User: The target is a bacteriocin immunity protein from an uncultured Clostridium species, and the binder is a nanobody. Both are numbered sequentially along the chains shown.
Target sequence: MNKKEQCTMAKDIIHSLYNCFAETKNNDLDNAQKVLLKAYKKLDSSNISGLSLYIERIVKYLYWTTFNNKIHLTLQQEDLIRQLSDIGKRTGLNGAYSGFRNESQF
Starting binder sequence: QVQLQESGGGLVQPGGSLRLSCAASGSISDIFSMGWYRQVPGKERELVATIYSSGNTIFADSARGRFTISRGNAKNTVYLQMNNLKPEDTAVYYCWSDVALFNSRHTWGQGTQVTVSS

A model of the two together, with the target as the first chain:
């Protein structure tokens, strides 16, 4: 899978995640939805340097924010996050940073 | 508004195959993705497979390698080919579609029963 295909796949999964979080109608997920929308728009502008690192930051934020707010992920949400994480691993070396805790950092 | 109609469910022996079909009608130009979820009574619906308008597909781990998902020429029909069926695949299978970008508008079908008898 080339980098353009990986980017398109990430965008599709992010879109699905946004919609399944929005379906939950839980205000504690508002920031996750904002992060997902910002990520989609950034990936849509193409040619993101460090695609793997960016995806990993998104995935770590999603796990952090749902864990921190004591939100139980549905099977759908967990599967989608896991598949997004797999795309991140295939596009680069390491997603080392886990310091992103705010939607404005994306 | 999109309406979804499933077909193809039924009773099958272990190791058998079934092909589920889902036909979308209505405002089908707005469809972003279509796919399948399944539900065993008393449990949450779980993803089986999704196909995106881009042509990308995703599968749950339980389905990977045994199931395939494809789209018809007009992009308003989706097929789930299920091979090497096992008793644990017994569930109601729901067609599902996402019909608006970033707007939790989605549609579920009525469901079709798949039963794999041991």
């Amino acid at each position: 899978m080339n980098k353009k295909e990986q980017c398109t796949m990430a965008k599709d999964i992010i879109h699905s995640l946004y919609n399944c979080f929005a379906e939950t109608k839980n205000n504690d997920l508002d920031n996750a939805q904002k992060v997902l929308l910002k990520a989609y728009k950034k990936l849509d502008s193409s040619n993101i340097s460090g695609l793997s690192l960016y995806i990993e930051r998104i995935v770590k934020y999603l796990y952090w924010t749902t864990f921190n707010n004591k939100i139980h992920l549905t099977l759908q949400q967990e599967d989608l996050i896991r598949q997004l994480s797999d795309i991140g691993k295939r596009t680069g070396l390491n997603g080392a940073y886990s310091g992103f805790r705010n939607e404005s950092q994306f | 508004q999109v309406q979804l109609q499933e077909s193809g469910g039924g009773l099958v022996q272990p190791g058998g195959s079934l092909r589920l079909s889902c036909a979308a009608s209505g405002s089908i130009s707005d469809i972003f993705s279509m796919g399948w979820y399944r539900q065993v009574p008393g449990k949450e619906r779980e993803l089986v497979a999704t196909i995106y308008s881009s042509g990308n597909t995703i599968f749950a781990d339980s389905a990977r390698g045994r199931f395939t998902i494809s789209r018809g020429n007009a992009k308003n029909t989706v097929y789930l080919q299920m091979n090497n069926l096992k008793p644990e695949d017994t569930a109601v299978y729901y067609c599902w579609s996402d019909v608006a970008l970033f707007n939790s508008r989605h549609t579920w079908g009525q469901g079709t029963q798949v039963t794999v008898s041991s």
Every structure and every binding outcome we discuss comes out of a prediction model; none was measured. Take N56F + L101S first. In the binder's CDR2, N56 packs on target M9 and hydrogen-bonds to target D12; in CDR3, L101 packs on target H15. Might this variant be expected to bind the target more poorly?

Reply: Yes, much poorer binding is predicted, so the starting sequence remains the working design. The model can't settle on a pose for the variant, so there are no new contacts to read. A likely factor is polarity: F56 can't hydrogen-bond to D12 through its side chain, and S101 gives up a greasy one. The two effects can't be separated.

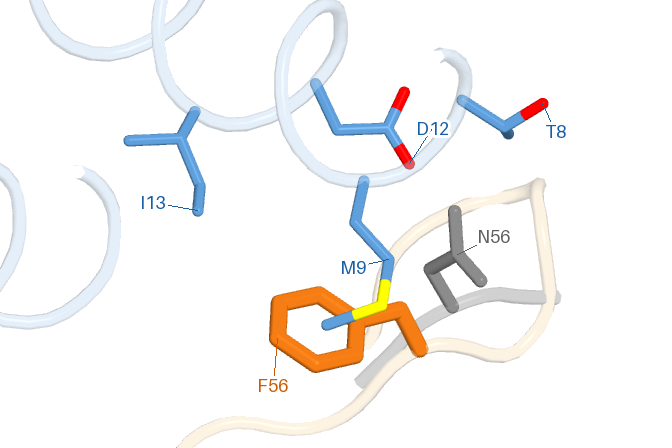
The N56F mutation, with the old side chain in gray, the new one in orange and target residues T8, M9, D12 and I13 in blue. Each close-up shows one of several predicted models, with close polar atoms joined by dashes; the discussion ignores those that don't recur across predictions.

User: I'm planning to introduce F102R + N103K, both in CDR3. F102 packs on target H15, Y18, L37 and Y40, while the backbone of N103 hydrogen-bonds to N19. What happens to binding?

Reply: Binding is predicted to decrease, and neither mutation is kept. R102 keeps only the packing on L37 and sits close to target K41, while K103 finds no lasting partner. The backbones of V99 and L101 pick up new hydrogen bonds to H15, and V99 another to N19, but these don't rescue the variant. Repulsion between two positive charges, R102 and K41, probably contributes.

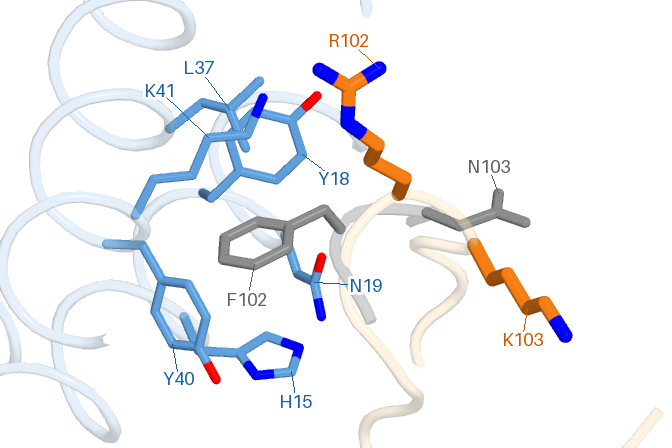
F102R and N103K beside target residues H15, Y18, N19, L37, Y40 and K41.

User: True or false: with S54T + A100N, the binder is no longer predicted to bind the target as well as the working design. S54, in CDR2, hydrogen-bonds to target D12; A100, in CDR3, makes only slight contact with H15 and N19.

Reply: True, it is predicted to bind less well, and the working design stands. Yet T54 keeps the hydrogen bond to D12 and adds packing on T8 and D12, and N100 touches its neighbors as lightly as A100 did. The contacts don't explain this loss.

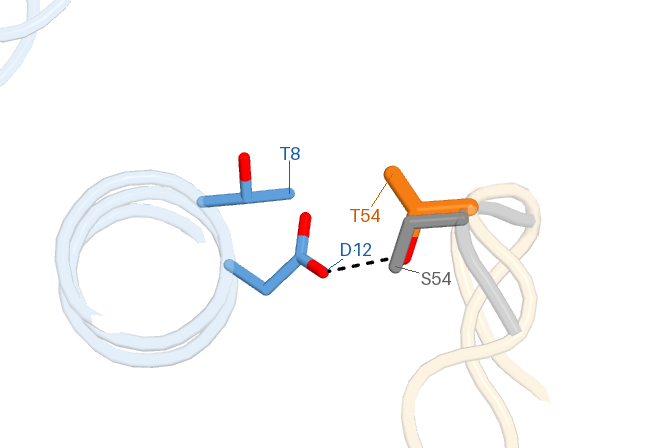
S54T next to target residues T8 and D12.

User: Now Y52N + A100D + F102I. Y52, in CDR2, packs on target D12 and hydrogen-bonds to S16. A100 still has its slight contacts, and F102 its packing on H15, Y18, L37 and Y40. If these were the only differences from the working design, would predicted binding remain the same?

Reply: No, it would decrease sharply, and all three mutations are dropped. The model finds no pose it trusts. Two aromatic rings disappear at once, Y52 and F102, which plausibly costs packing, but the variant can't show which mutation matters most.

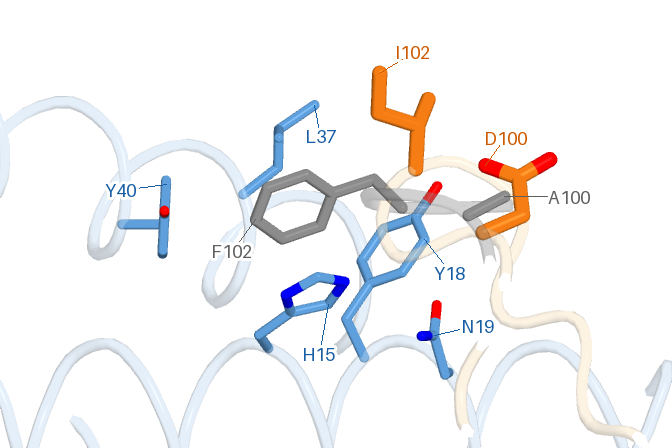
F102I and A100D, with the variant laid onto the earlier design's pose, near target residues H15, Y18, N19, L37 and Y40.

User: Tag the F32Y + F102A variant with one of: better, worse, tie. F32, in CDR1, packs on target D12 and H15, and F102 has the four-residue packing already described.

Reply: A predicted tie, so the working design is unchanged. Y32 hydrogen-bonds to D12 and still packs on H15. A102 has no steady contact, though nearby L101 now packs on Y18. Perhaps the polar gain at 32 offsets the lost aromatic ring at 102; the pairing leaves that open.

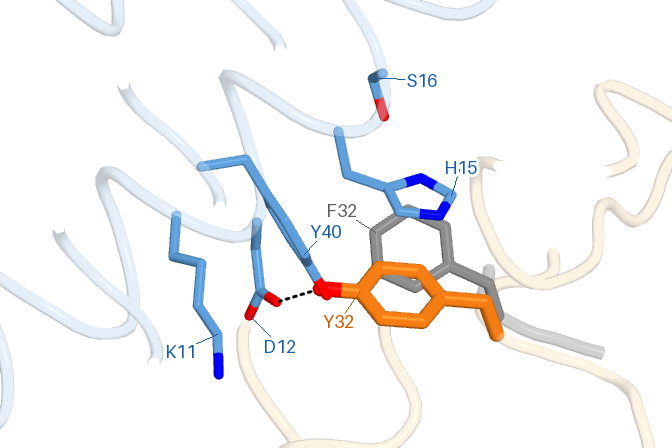
F32Y among target residues K11, D12, H15, S16 and Y40.

User: Might the F32Y + S104G + H106S variant be expected to bind the target more poorly? F32 packs on D12 and H15. In CDR3, S104 packs on target A22, and H106 both packs on and hydrogen-bonds to target E23.

Reply: No, it is predicted to bind better, and all three mutations join the working design. Y32 keeps the packing on D12 and H15 and adds hydrogen bonds to D12 and Y40. The backbones of G104 and L101 now hydrogen-bond to N19, and S106 keeps the bond to E23 without the packing. Tyrosine's hydroxyl, absent from phenylalanine, likely helps at 32, but the credit belongs to the trio.

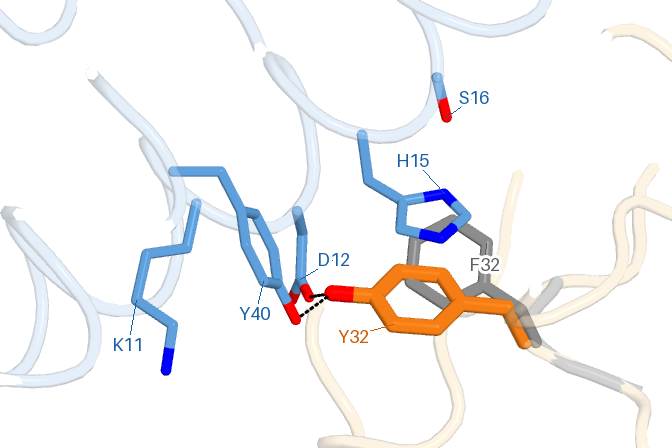
F32Y in the new variant, with target residues K11, D12, H15, S16 and Y40.

User: I'm planning to introduce S54D + G104W into that updated design. S54 hydrogen-bonds to target D12, and the G104 backbone does the same to N19. What happens to binding?

Reply: Binding is predicted to fall a long way, so both positions stay as they were. No reliable pose emerges. D54 would bring a negative charge toward the negative D12, a plausible source of repulsion, while W104 is far bulkier than glycine. Either could be responsible.

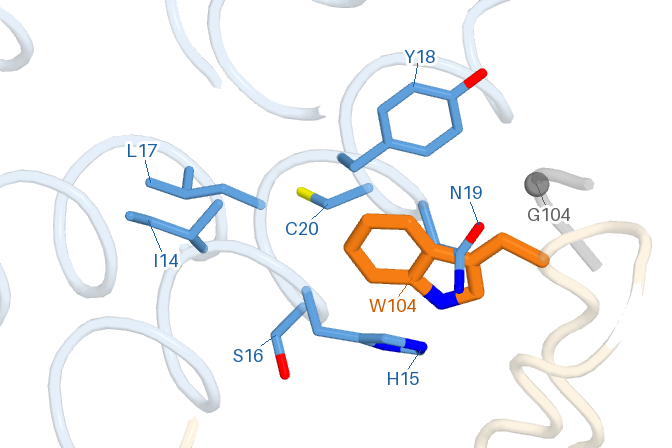
G104W, with the variant laid onto the earlier design's pose, near target residues I14, H15, S16, L17, Y18, N19 and C20.

User: True or false: with Y52S + S54T, the binder is no longer predicted to bind as well as the working design. Y52 packs on D12 and hydrogen-bonds to S16; S54 hydrogen-bonds to D12.

Reply: True, it is predicted to bind far less well, and the working design holds. The complex is not placed with any confidence. Serine at 52 has no aromatic ring to pack on D12, which may be part of the cost, though T54 came along too.

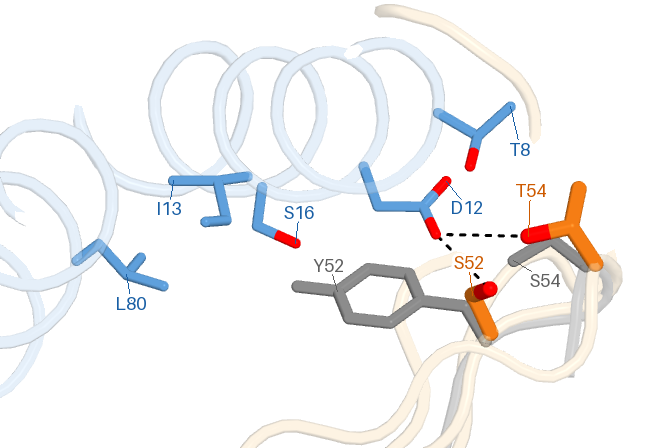
Y52S and S54T near target residues T8, D12, I13, S16 and L80.

User: If N56V + G104N were the only differences from the working design, would predicted binding remain the same? N56 packs on M9 and hydrogen-bonds to D12, and the G104 backbone hydrogen-bonds to N19.

Reply: No, it would decrease greatly, and neither mutation is carried forward. Again the model offers no dependable pose. Valine's side chain can't hydrogen-bond to D12, a likely handicap, but N104 may share the blame.

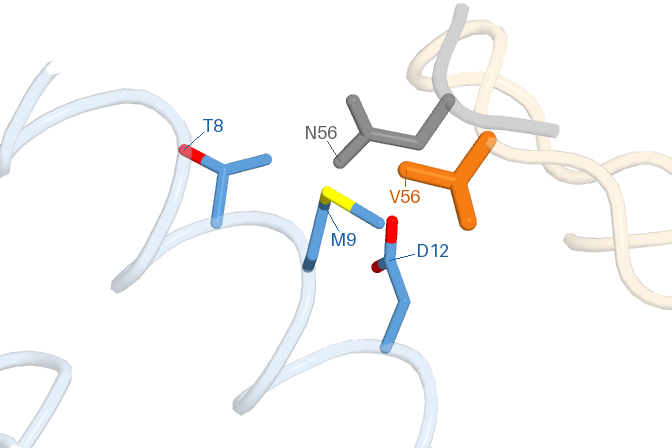
N56V beside target residues T8, M9 and D12.

User: Tag A100R + N103G: better, worse or tie? In the working design, the A100 backbone hydrogen-bonds to target H15 and the N103 backbone to N19.

Reply: Better, by prediction, and both mutations are kept. Even so, R100 and G103 simply preserve those two backbone hydrogen bonds, while the one from G104 to N19 disappears. The listed contacts don't account for the gain, nor do they show which mutation brings it.

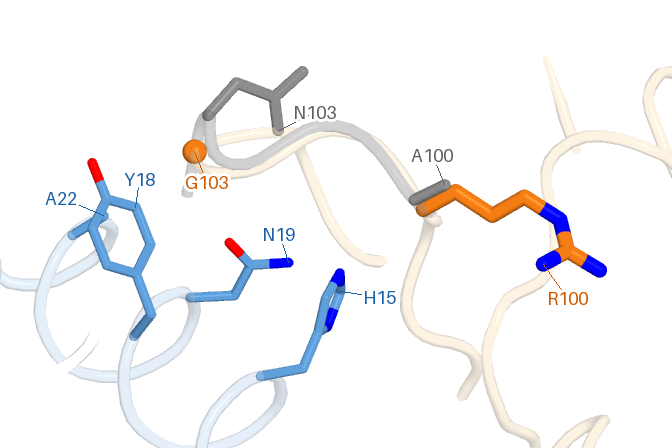
N103G and A100R near target residues H15, Y18, N19 and A22.

User: Might the Y32R + N56D + D98Y variant be expected to bind more poorly than this new working design? Y32 packs on D12 and H15 and hydrogen-bonds to D12 and Y40. N56 packs on M9 and hydrogen-bonds to D12. D98, in CDR3, packs on and hydrogen-bonds to N19.

Reply: Yes, far poorer binding is expected, and all three mutations are set aside. The model commits to no pose. R32 would bring a charge opposite to D12's, but D56 would bring a like one, which may work against binding. Three simultaneous mutations prevent a firmer reading.

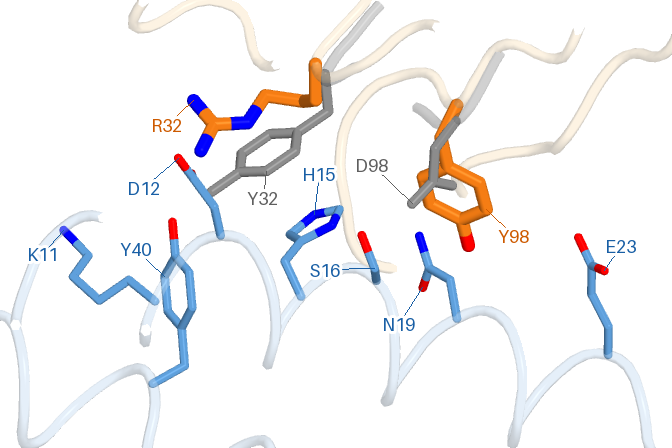
D98Y and Y32R, with the variant laid onto the earlier design's pose, near target residues K11, D12, H15, S16, N19, E23 and Y40.

User: I'm planning to introduce Y52N + I58K, both in CDR2. Y52 packs on D12 and hydrogen-bonds to S16, and I58 packs on target I13 and Q83. What happens to binding?

Reply: Binding is predicted to drop steeply, so Y52 and I58 remain. There is no trustworthy pose to inspect. Trading greasy I58 for a charged lysine probably suits I13 poorly, and N52 also lacks tyrosine's ring; the two losses are tangled together.

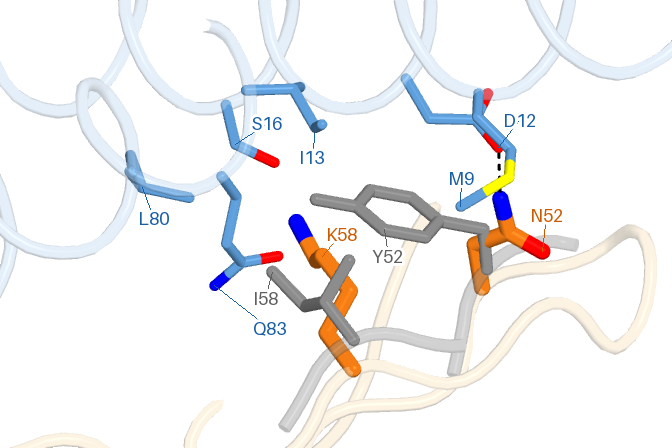
I58K and Y52N near target residues M9, D12, I13, S16, L80 and Q83.

User: True or false: with D98E + V99P, the binder is no longer predicted to bind as well as the working design. D98 packs on and hydrogen-bonds to N19, and the V99 backbone hydrogen-bonds to N19.

Reply: False; it is predicted to bind better, and both mutations are adopted. E98 now hydrogen-bonds to H15, S16 and N19, including the backbone of S16, and packs on H15 and S16. P99 retains its backbone bond to N19. Glutamate keeps the negative charge on a longer side chain, which likely lets it reach more partners, though P99 may contribute.

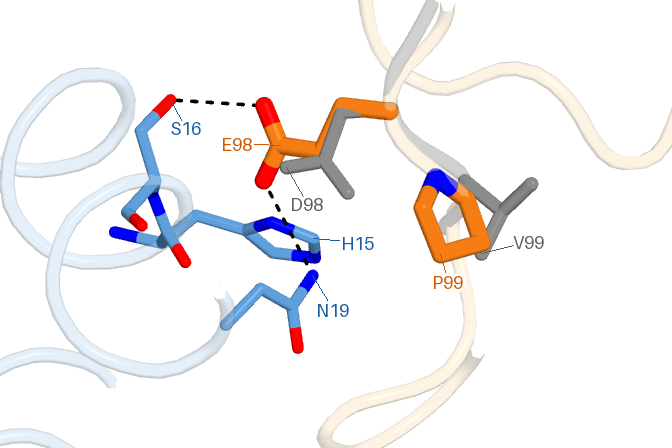
D98E and V99P with target residues H15, S16 and N19.

User: Next, N56W + E98N + G103Q. N56 packs on M9 and hydrogen-bonds to D12, E98 has the broad set of contacts just described, and the G103 backbone hydrogen-bonds to N19. If these were the only differences from the working design, would predicted binding remain the same?

Reply: No, it would decrease markedly, and the working design keeps N56, E98 and G103. W56 still packs on M9 but loses D12. N98 reaches only N19, and Q103 has no steady contact. Elsewhere, the P99 backbone gains a bond to H15, while R100's backbone bond to H15 and the packing of framework residue E44 on L75 are lost. Asparagine is shorter than glutamate and uncharged, which likely explains its narrower reach.

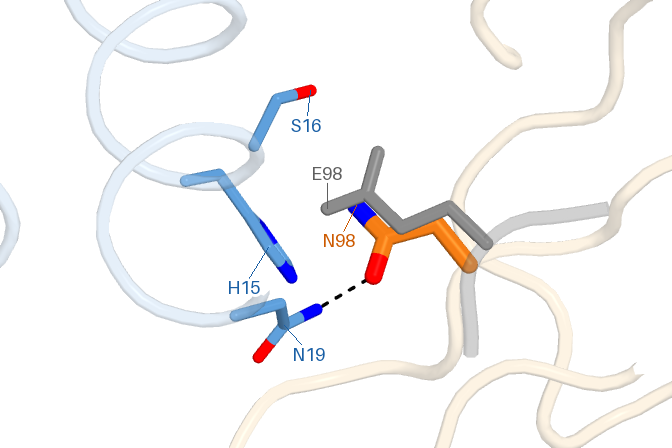
E98N beside target residues H15, S16 and N19.

User: Tag N56D + G104S: better, worse or tie? N56 has its contacts with M9 and D12, and G104 now only grazes N19 and E23.

Reply: Worse, according to the prediction, and neither mutation is retained. D56 packs on M9 and hydrogen-bonds to its backbone, but lies close to D12 without the former hydrogen bond. S104 grazes the same residues as G104. Repulsion between the two negative charges, D56 and D12, is the likeliest reason.

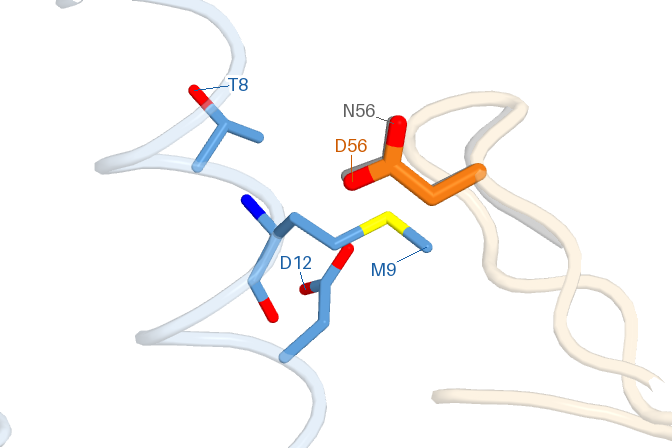
N56D with target residues T8, M9 and D12.

User: Might the Y52H + R100K + F102Y variant be expected to bind the target more poorly? Y52 packs on D12 and hydrogen-bonds to S16, the R100 backbone hydrogen-bonds to H15, and F102 packs on H15, Y18, L37 and Y40.

Reply: Yes, much poorer binding is expected, and the working design is unchanged. The predicted pose is too uncertain to interpret. F102Y adds a polar hydroxyl to a side chain that mostly packs, which may be unwelcome, but any of the three mutations could matter.

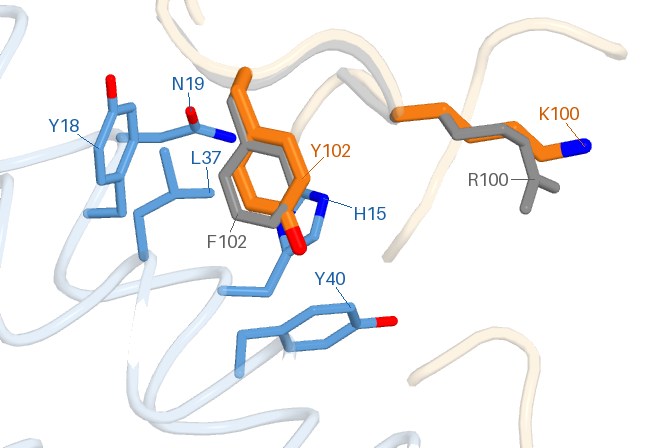
F102Y and R100K near target residues H15, Y18, N19, L37 and Y40.

User: I'm planning to introduce I58Y + P99D. I58 packs on I13 and Q83, and the P99 backbone hydrogen-bonds to N19. What happens to binding?

Reply: Binding is predicted to decrease severely, and both mutations are rejected. Y58 packs on M9 and Q83 and hydrogen-bonds to D86, and D99 keeps the backbone bond to N19. Y52 turns to I13 and Q83, and L101's backbone gains a bond to N19. But the bonds from Y52 to S16, N56 to D12 and the F59 backbone to Q83 all vanish. The larger side chain at 58 probably disturbs its CDR2 neighbors.

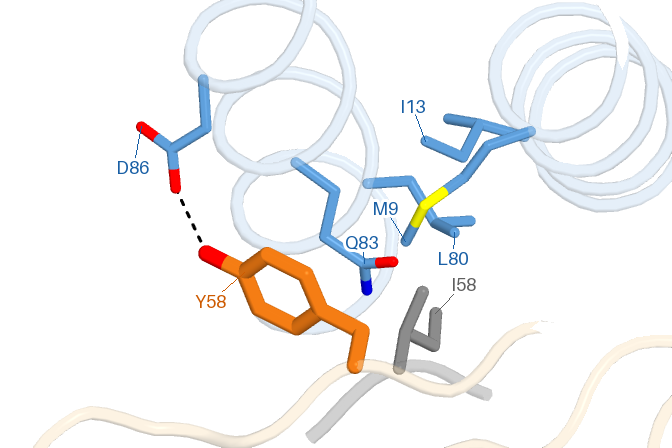
I58Y near target residues M9, I13, L80, Q83 and D86.

User: Which design comes out on top, and what sets it apart from the start?

Reply: The best is the working design after D98E + V99P. It carries F32Y + D98E + V99P + A100R + N103G + S104G + H106S and is predicted to bind far better than the starting nanobody.
Final binder sequence: QVQLQESGGGLVQPGGSLRLSCAASGSISDIYSMGWYRQVPGKERELVATIYSSGNTIFADSARGRFTISRGNAKNTVYLQMNNLKPEDTAVYYCWSEPRLFGGRSTWGQGTQVTVSS

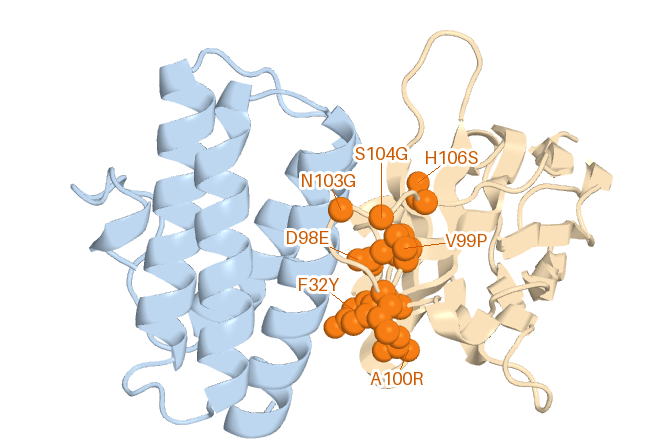
The whole final complex, with the target in pale blue, the binder in pale orange and the side chains that differ from the start as orange spheres.

User: So what does this target want from a binder?

Reply: The predictions favor a polar CDR2 around target D12. Keep Y52, S54 and N56: every variant that changes any of them is predicted to bind worse, though always alongside another mutation. Avoid adding negative charge there, as S54D and N56D do. I58 is best left as a mid-sized greasy residue facing I13 and Q83, since both lysine and tyrosine appear in losing variants.

In CDR1, tyrosine at 32 looks favorable for its contacts with D12, H15 and Y40. In CDR3, a long, negatively charged E98 suits H15, S16 and N19, and proline at 99 came with that gain. G103 and G104 both arrived in improved variants, and every later replacement of either sits in a losing one, so small residues seem wise. S106 keeps a hydrogen bond to E23. R100 also belongs to the best design, though its benefit isn't explained by contacts.

F102 deserves more caution. Its ring packs on H15, Y18, L37 and Y40, and arginine, isoleucine and tyrosine all appear in losing variants, yet alanine paired with F32Y is a predicted tie. Phenylalanine is the safe choice, not a proven necessity; a positive charge there risks repulsion from K41. Because the mutations were tested in groups, these are preferences to build on rather than settled rules for single positions.